# Swaps in an antibody Fv against phosphinothricin acetyltransferase

Target, bacterial phosphinothricin acetyltransferase: MSILIRAAKLEDIPVILEINNYEILQTTVNYDIVPKTLEEQENWIHQKENAGFPILVAEINGRVEGFAFYGTFRPKYGYRFTVEHSVYIGPDSRGKGLGRKLMEQLIGIAKEAGYHSMVGGIDSSNLGSLEFHRKLGFREVGRFKEIGHKFDKWLDLIFVQLLLEESN

Starting Fv, with heavy chain (HC) and light chain (LC) each numbered sequentially: VH: EVQLVESGGGLVQPGGSLRLSCAASGFTYNNFYIHWVRQAPGKGLEWVASILMYSGSTSYADSVKGRFTISADTSKNTAYLQMNSLRAEDTAVYYCARTGYVSPWNPGVLAYWGQGTLVTVSS VL: DIQMTQSPSSLSASVGDRVTITCRASQSIIDLLAWYQQKPGKAPKLLIYSAFRLKSGVPSRFSGSRSGTDFTLTISSLQPEDFATYYCQQTYSSPYTFGQGTKVEIK

Backbone model:
Amino acid sequence: MSILIRAAKLEDIPVILEINNYEILQTTVNYDIVPKTLEEQENWIHQKENAGFPILVAEINGRVEGFAFYGTFRPKYGYRFTVEHSVYIGPDSRGKGLGRKLMEQLIGIAKEAGYHSMVGGIDSSNLGSLEFHRKLGFREVGRFKEIGHKFDKWLDLIFVQLLLEESN
Amino acid sequence: EVQLVESGGGLVQPGGSLRLSCAASGFTYNNFYIHWVRQAPGKGLEWVASILMYSGSTSYADSVKGRFTISADTSKNTAYLQMNSLRAEDTAVYYCARTGYVSPWNPGVLAYWGQGTLVTVSS
Amino acid sequence: DIQMTQSPSSLSASVGDRVTITCRASQSIIDLLAWYQQKPGKAPKLLIYSAFRLKSGVPSRFSGSRSGTDFTLTISSLQPEDFATYYCQQTYSSPYTFGQGTKVEIK
């Protein structure tokens, strides 16, 4: 089994779309409710590229099975050293270390880009993701009660944070 | 470890051409800028040109626009500076430098530097 | 082009002195300014970016500050290894212009 982490390419868009739409339609990992079109997903990659934000994919044996990225936390200048990330692993590929490899590289890129802080929003019911982020060194820093609504339920969003301290 | 190695400097007559190379290594992600900065003997630093390795987007100082062309070969992680119509005032040590990975504030921030290559333009 | 006016052009100081170098931009550049150190025969080295952020590995005796379009590099207690030429550079927009340099000499 060979695992490769690399920058996303345009040919990866269909599989990124498939992973993304599964979460949109089936879970509360993503608070979106309308599935994305191929064109929308293509525009998203162009927007990230134009802003200089990374999109990483994870391959197992040449097949893309996950992706991770970061972007603007909030568009006001005072937040410029803080990024918000997301990480997605296809359901058939969980437990194979892809998420850890993706996030370790994404964190390294953020540090090398000079960011100070990385945040993420995780649905409170997603205990697996909360534990995963805790093991990577993220700390829970807040809980927004009933900030999301999906599947006819109000959803609590937990924010986690990693300070990107430079080592010696 | 990020390393930048310049090559291609030398002696050339006015009106001549040279091509400088900047071989970059020590990374697996290519979303950063390569810049050329030059320093004439006994003088300060002068920004010359930049290229975003990922996209090939370029910028030039007015003093070199139309005469110098910066380009990249992403398969070799190498940037080039093609210098045409050289003049005596182009005599300098030419440094290549690299930004960190792209962020909104760092396109011009030169985090890593090569050791430079000397270009001498004289008869 | 954004002009960067750096002063003084040179200074002499003793080990332990507080040293201050200034740089003025000809227009607003927000905090998008970098400071570099260059020793004779060597490539420049990034010290500070975004006016106040130290690059990893740079000693804490170096600091940067901003007041409007005026920027300051401070060495709180000069060490023998700090004699060098220092350059500011605006990183707001291309062409990414440098100041003329300040040579710091140890008395």

All structures and binding outcomes here were computed, and none came from an assay.

## HC p.Val102Arg and HC p.Ser103Pro

In CDR-H3, HC Val102 rested against target Gly52 and HC Ser103 against target Tyr115. With both swapped, the variant was predicted to bind much worse than the starting design. It could not be placed reliably on the target. Proline may have distorted the loop, but the swaps were not tested separately.

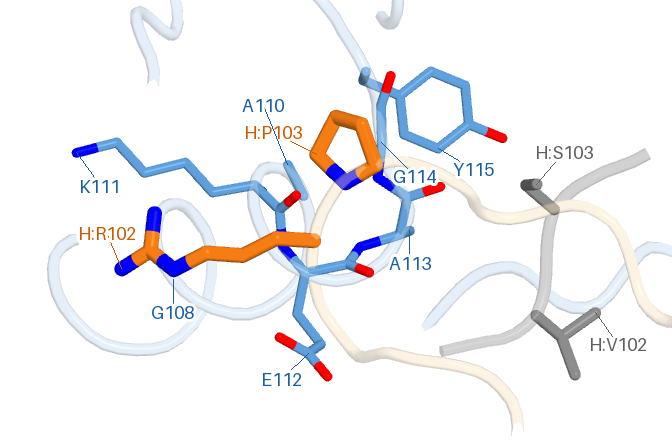
HC p.Val102Arg and p.Ser103Pro laid onto the earlier pose near target Glu112 to Tyr115, with old side chains gray, new ones orange and target residues blue. Each close-up shows one of several predicted models, with close polar atoms joined by dashes; the discussion ignores those that don't recur across predictions.

## HC p.Arg98Trp and LC p.Ser56Arg

HC Arg98, in CDR-H3, formed a salt bridge with target Glu112, while LC Ser56, in CDR-L2, hydrogen-bonded to target Glu166 and Ser167. Predicted affinity fell sharply relative to the working design, and the pose became uncertain. Tryptophan cannot supply a positive charge, so losing the salt bridge was a plausible cause, though the LC swap may have contributed.

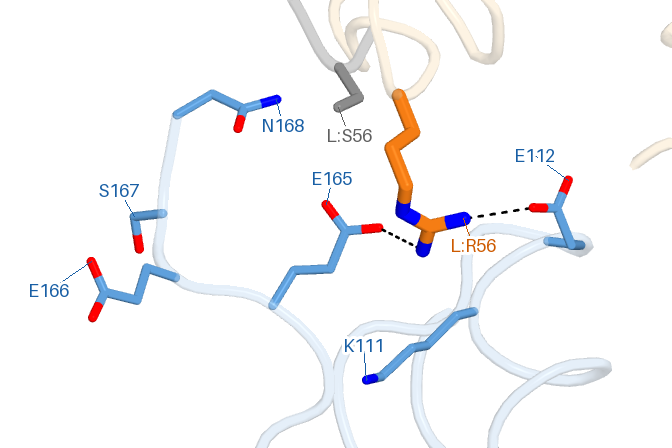
LC p.Ser56Arg near target Glu165, Glu166 and Ser167.

## HC p.Tyr101Thr

The ring of HC Tyr101, in CDR-H3, lay across Ile109, Glu112 and Ala113 on a target helix. The swap hurt predicted binding badly and left no dependable model of the complex. Threonine keeps a hydroxyl but is short and branched, so it probably could not cover the same largely nonpolar patch.

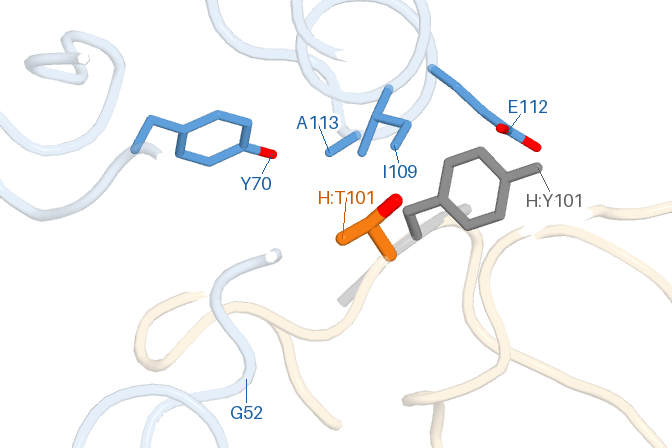
HC p.Tyr101Thr beside target Ile109, Glu112 and Ala113.

## LC p.Arg53Leu

LC Arg53, in CDR-L2, leaned on target Phe81 and hydrogen-bonded to the backbone of target Gly114. Relative to the working design, modelled binding deteriorated steeply, with no trustworthy pose. Leucine can make nonpolar contact with a ring, but it lacks arginine's reach, charge and hydrogen-bond donors, which this site seemed to need.

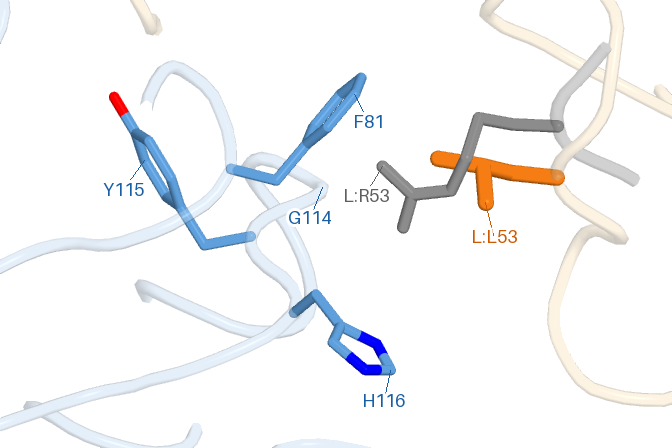
LC p.Arg53Leu beside target Phe81 and Gly114.

## HC p.Tyr101His and HC p.Trp105Ser

Both swaps replaced CDR-H3 aromatics: HC Tyr101 on the target helix, and HC Trp105, which nestled among target Arg80, Phe81, Gly114 and Tyr115. The variant's predicted grip was far looser than before, and its position was unresolved. Smaller, more polar side chains probably gave up too much buried surface, although neither swap could be blamed individually.

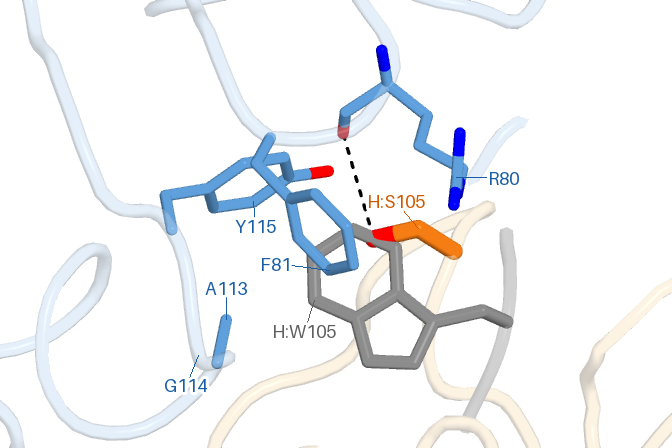
HC p.Trp105Ser among target Arg80, Phe81, Gly114 and Tyr115.

## HC p.Val102Arg and HC p.Ser103Lys

This variant put long, positive side chains where HC Val102 met target Gly52 and HC Ser103 met target Tyr115. It was predicted to bind much worse, and no reliable complex emerged. Lysine may have been too large for the serine's place, but as in the first variant, the effect could not be separated from that of the arginine.

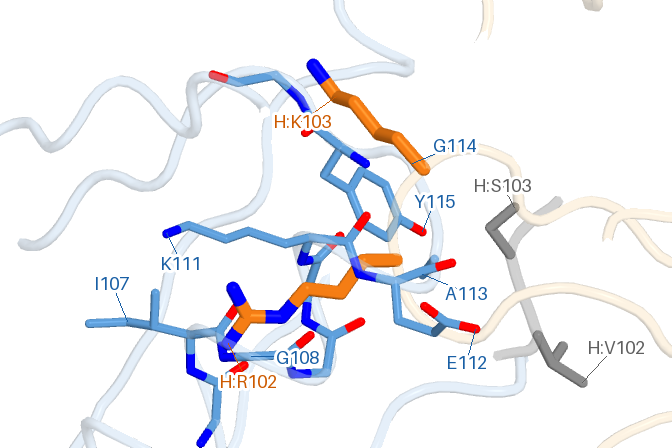
HC p.Val102Arg and p.Ser103Lys laid onto the earlier pose near target Ile109 to Tyr115.

## HC p.Tyr29Gln and LC p.Leu32Phe

HC Tyr29, in CDR-H1, sat against target Pro54 and Ile109, while LC Leu32, in CDR-L1, only grazed target Tyr77. Computed affinity dropped far below that of the working design, with no settled pose. Glutamine may have been a poor partner for those nonpolar residues, or phenylalanine may have crowded the LC site.

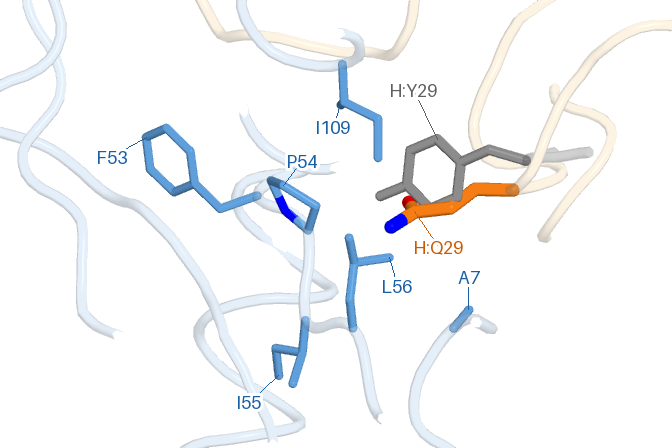
HC p.Tyr29Gln near target Pro54, Leu56 and Ile109.

## LC p.Asp31Ser

LC Asp31, in CDR-L1, hydrogen-bonded to target Tyr77 and formed a salt bridge with target Arg80. The swap was very damaging to predicted binding, and the Fv's placement became doubtful. Serine can hydrogen-bond, but being shorter and neutral, it probably could not serve both partners as the carboxylate had.

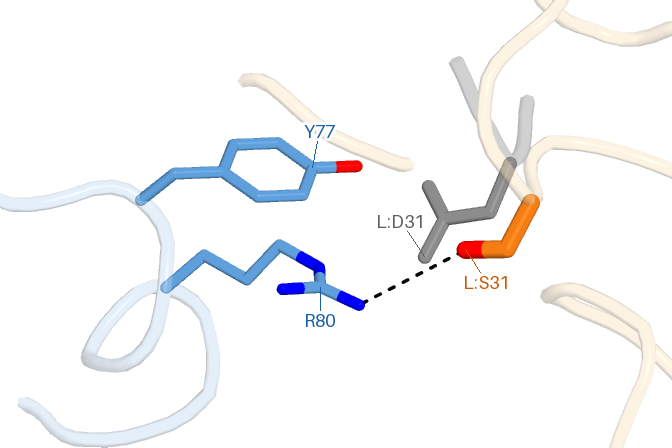
LC p.Asp31Ser beside target Tyr77 and Arg80.

## HC p.Val102Pro and LC p.Phe52Ile

HC Val102 contacted target Gly52, and LC Phe52, in CDR-L2, lay against the ring of target Phe81. Against the working design, predicted binding worsened greatly. No new contacts could be read with confidence. Proline may have bent CDR-H3 unfavorably, and isoleucine removed an aromatic pairing, so either could have been responsible.

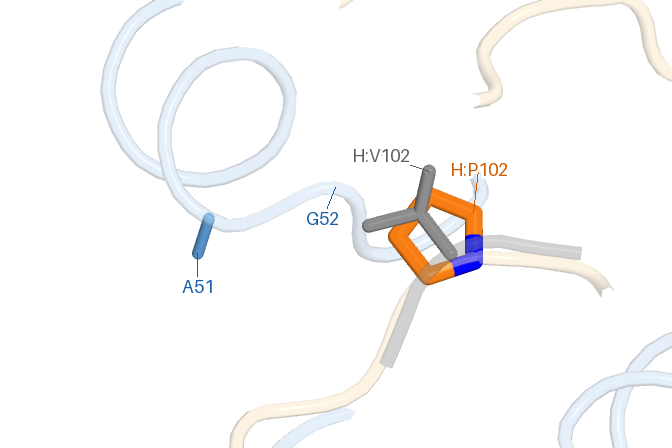
HC p.Val102Pro beside target Ala51 and Gly52.

## HC p.Val102Pro and LC p.Leu54Pro

Here proline replaced both HC Val102, next to target Gly52, and LC Leu54, a CDR-L2 residue that just brushed target Glu166. The modelled grip was much looser than the working design's, and the pose was unreliable. Suspicion fell on HC Pro102, shared with the previous variant, but the LC proline could also have disturbed its neighbor, LC Arg53.

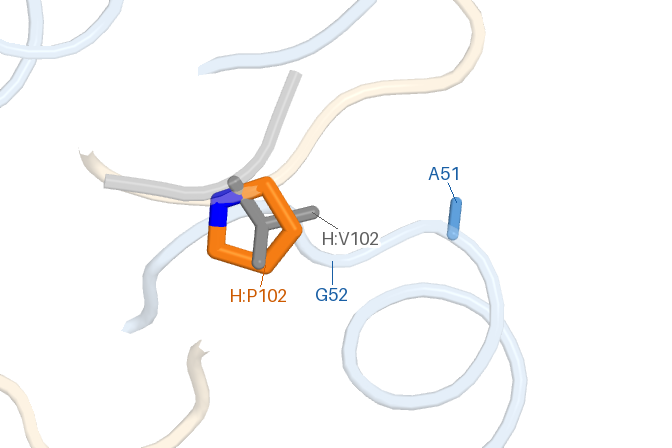
HC p.Val102Pro with target Ala51 and Gly52.

## HC p.Pro104Ser

HC Pro104, in CDR-H3, made only glancing contact with target Tyr115. The variant was predicted to bind worse, though by less than the earlier ones, and gave no firm pose. So little contact hardly explained the loss. The proline's rigidity may instead have helped position the adjacent HC Trp105.

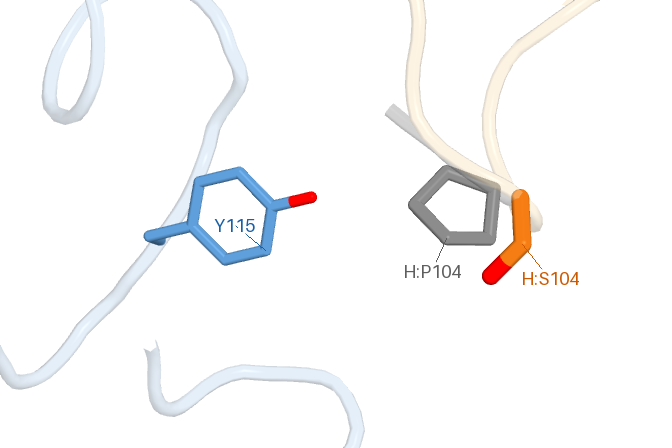
HC p.Pro104Ser near target Tyr115.

## HC p.Gly100Arg

HC Gly100, in CDR-H3, lay at the very edge of contact with target Glu112. With arginine there, predicted affinity decreased drastically and the complex could not be modelled convincingly. A nearby opposite charge did not guarantee a salt bridge: HC Arg98 already paired with that glutamate, and another long side chain may not have fitted.

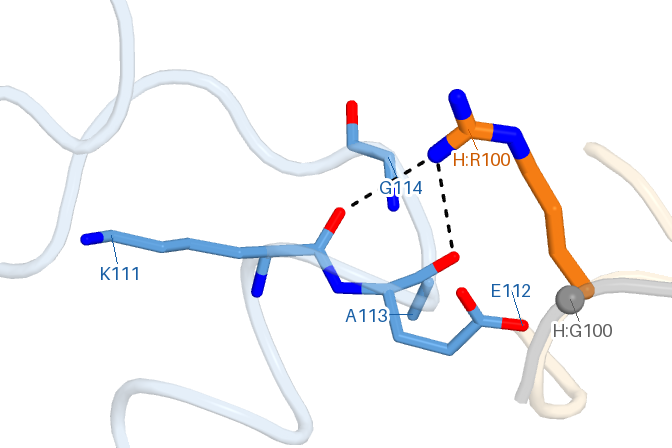
HC p.Gly100Arg near target Lys111, Glu112 and Ala113.

## HC p.Gly100Pro

The same HC glycine, scarcely in contact with target Glu112, next became proline. The change helped predicted binding, and the variant became the working design. HC Pro100 settled against target Glu112, while LC Ser56 lost its contact with target Glu166. Unlike arginine, the compact ring apparently added surface without crowding, and it may have stiffened the loop in a useful shape.

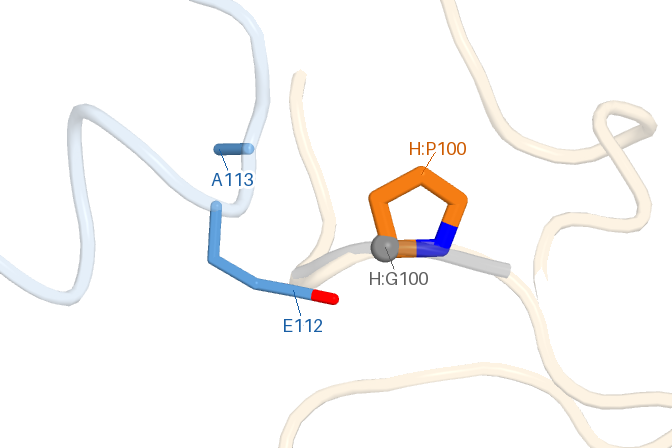
HC p.Gly100Pro beside target Glu112 and Ala113.

## HC p.Val102Arg and LC p.Leu32Asn

With HC Pro100 in place, these swaps replaced HC Val102, against target Gly52, and LC Leu32, on the fringe of target Tyr77. Modelled binding improved over the working design, and both were carried forward.

HC Arg102 kept the Gly52 contact and hydrogen-bonded to the backbone of target Glu49 and Asn50, at the end of a helix, where exposed carbonyls suit a positive donor. LC Asn32 still only skimmed Tyr77. The contacts pointed to the arginine, though it was not isolated. Its earlier setbacks may have come from the accompanying HC Ser103 swaps or the absence of HC Pro100.

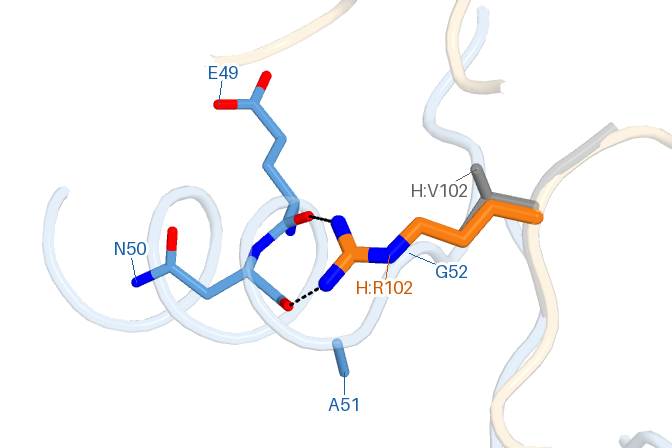
HC p.Val102Arg beside target Glu49, Asn50, Ala51 and Gly52.

## HC p.Ser55Asp and HC p.Val109Ile

Neither HC Ser55, in CDR-H2, nor HC Val109, in CDR-H3, touched the target consistently. The variant's predicted grip was far tighter than before, and it became the working design.

The new residues made no lasting target contact either. However, HC Tyr29 moved off target Pro54 onto Arg6 and Leu56 and hydrogen-bonded to target Gln105. Meanwhile, HC Tyr101 eased away from target Glu112, and HC Trp105 from target Ala113. The swaps probably acted indirectly through loop shape, but the contacts did not show how, or which swap mattered.

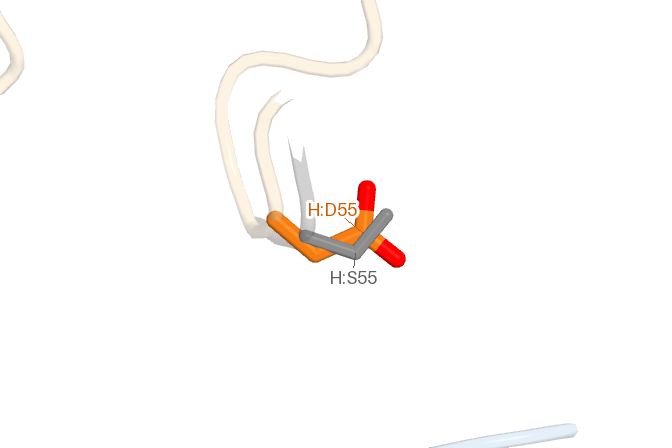
HC p.Ser55Asp, with no target residue close enough to be drawn.

## HC p.Tyr54Asp

HC Tyr54, in CDR-H2, hydrogen-bonded to target Glu49. The variant was predicted to bind worse, so the tyrosine stayed. HC Asp54 made no stable target contact, and HC Tyr29 lost its hold on target Arg6, Leu56 and Gln105, although HC Tyr101 regained contact with target Glu112. Aspartate was probably too short, and its charge would tend to repel Glu49.

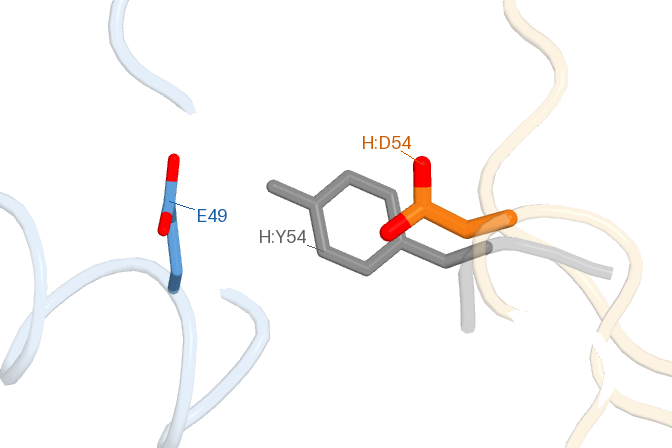
HC p.Tyr54Asp near target Glu49.

## The final design

The best design overall carried HC p.Ser55Asp, p.Gly100Pro, p.Val102Arg and p.Val109Ile, with LC p.Leu32Asn. It was predicted to bind far better than the starting design, with a confidently modelled interface.

Final sequences: VH: EVQLVESGGGLVQPGGSLRLSCAASGFTYNNFYIHWVRQAPGKGLEWVASILMYDGSTSYADSVKGRFTISADTSKNTAYLQMNSLRAEDTAVYYCARTPYRSPWNPGILAYWGQGTLVTVSS VL: DIQMTQSPSSLSASVGDRVTITCRASQSIIDNLAWYQQKPGKAPKLLIYSAFRLKSGVPSRFSGSRSGTDFTLTISSLQPEDFATYYCQQTYSSPYTFGQGTKVEIK

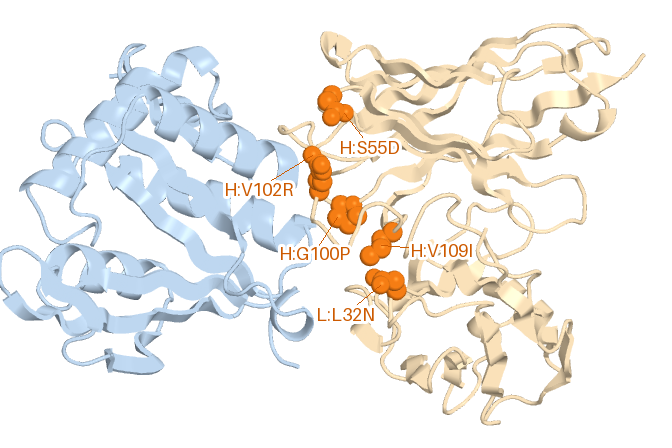
The whole final complex, with the target pale blue, the binder pale orange and the side chains that differ from the start as orange spheres.

## What the predictions favor for this target

The predictions favored a binder built around the target helix bearing Ile109, Glu112 and Ala113. In the final model, Glu112 took a positive charge from HC Arg98 and a hydrogen bond from HC Tyr112, while compact HC Pro100 and aromatic HC Tyr101 covered the helix surface. Other large rings flanked this center: HC Tyr29 by target Arg6, Leu56 and Ile109, and HC Trp105 among target Arg80, Phe81, Gly114 and Tyr115.

Around these, the favored side chains were long hydrogen-bond donors and matched charges. HC Tyr54 reached target Glu49, and HC Arg102 the backbone of target Glu49 and Asn50. Acidic LC Asp31 paired with target Arg80 and joined LC Asn32 in hydrogen-bonding to target Tyr77. LC Arg53 engaged target Phe81, Gly114 and Glu165.

The clearest things to avoid, each seen in a single swap, were shrinking HC Tyr101, neutralizing LC Asp31 or LC Arg53, loosening HC Pro104, and placing arginine at HC 100 or aspartate at HC 54. Paired swaps argued more tentatively against proline at HC 102 and against replacing HC Tyr29, Arg98, Ser103 or Trp105. Positions with little or no direct contact deserved attention too, since the largest predicted gain came from swaps with no lasting target contact of their own.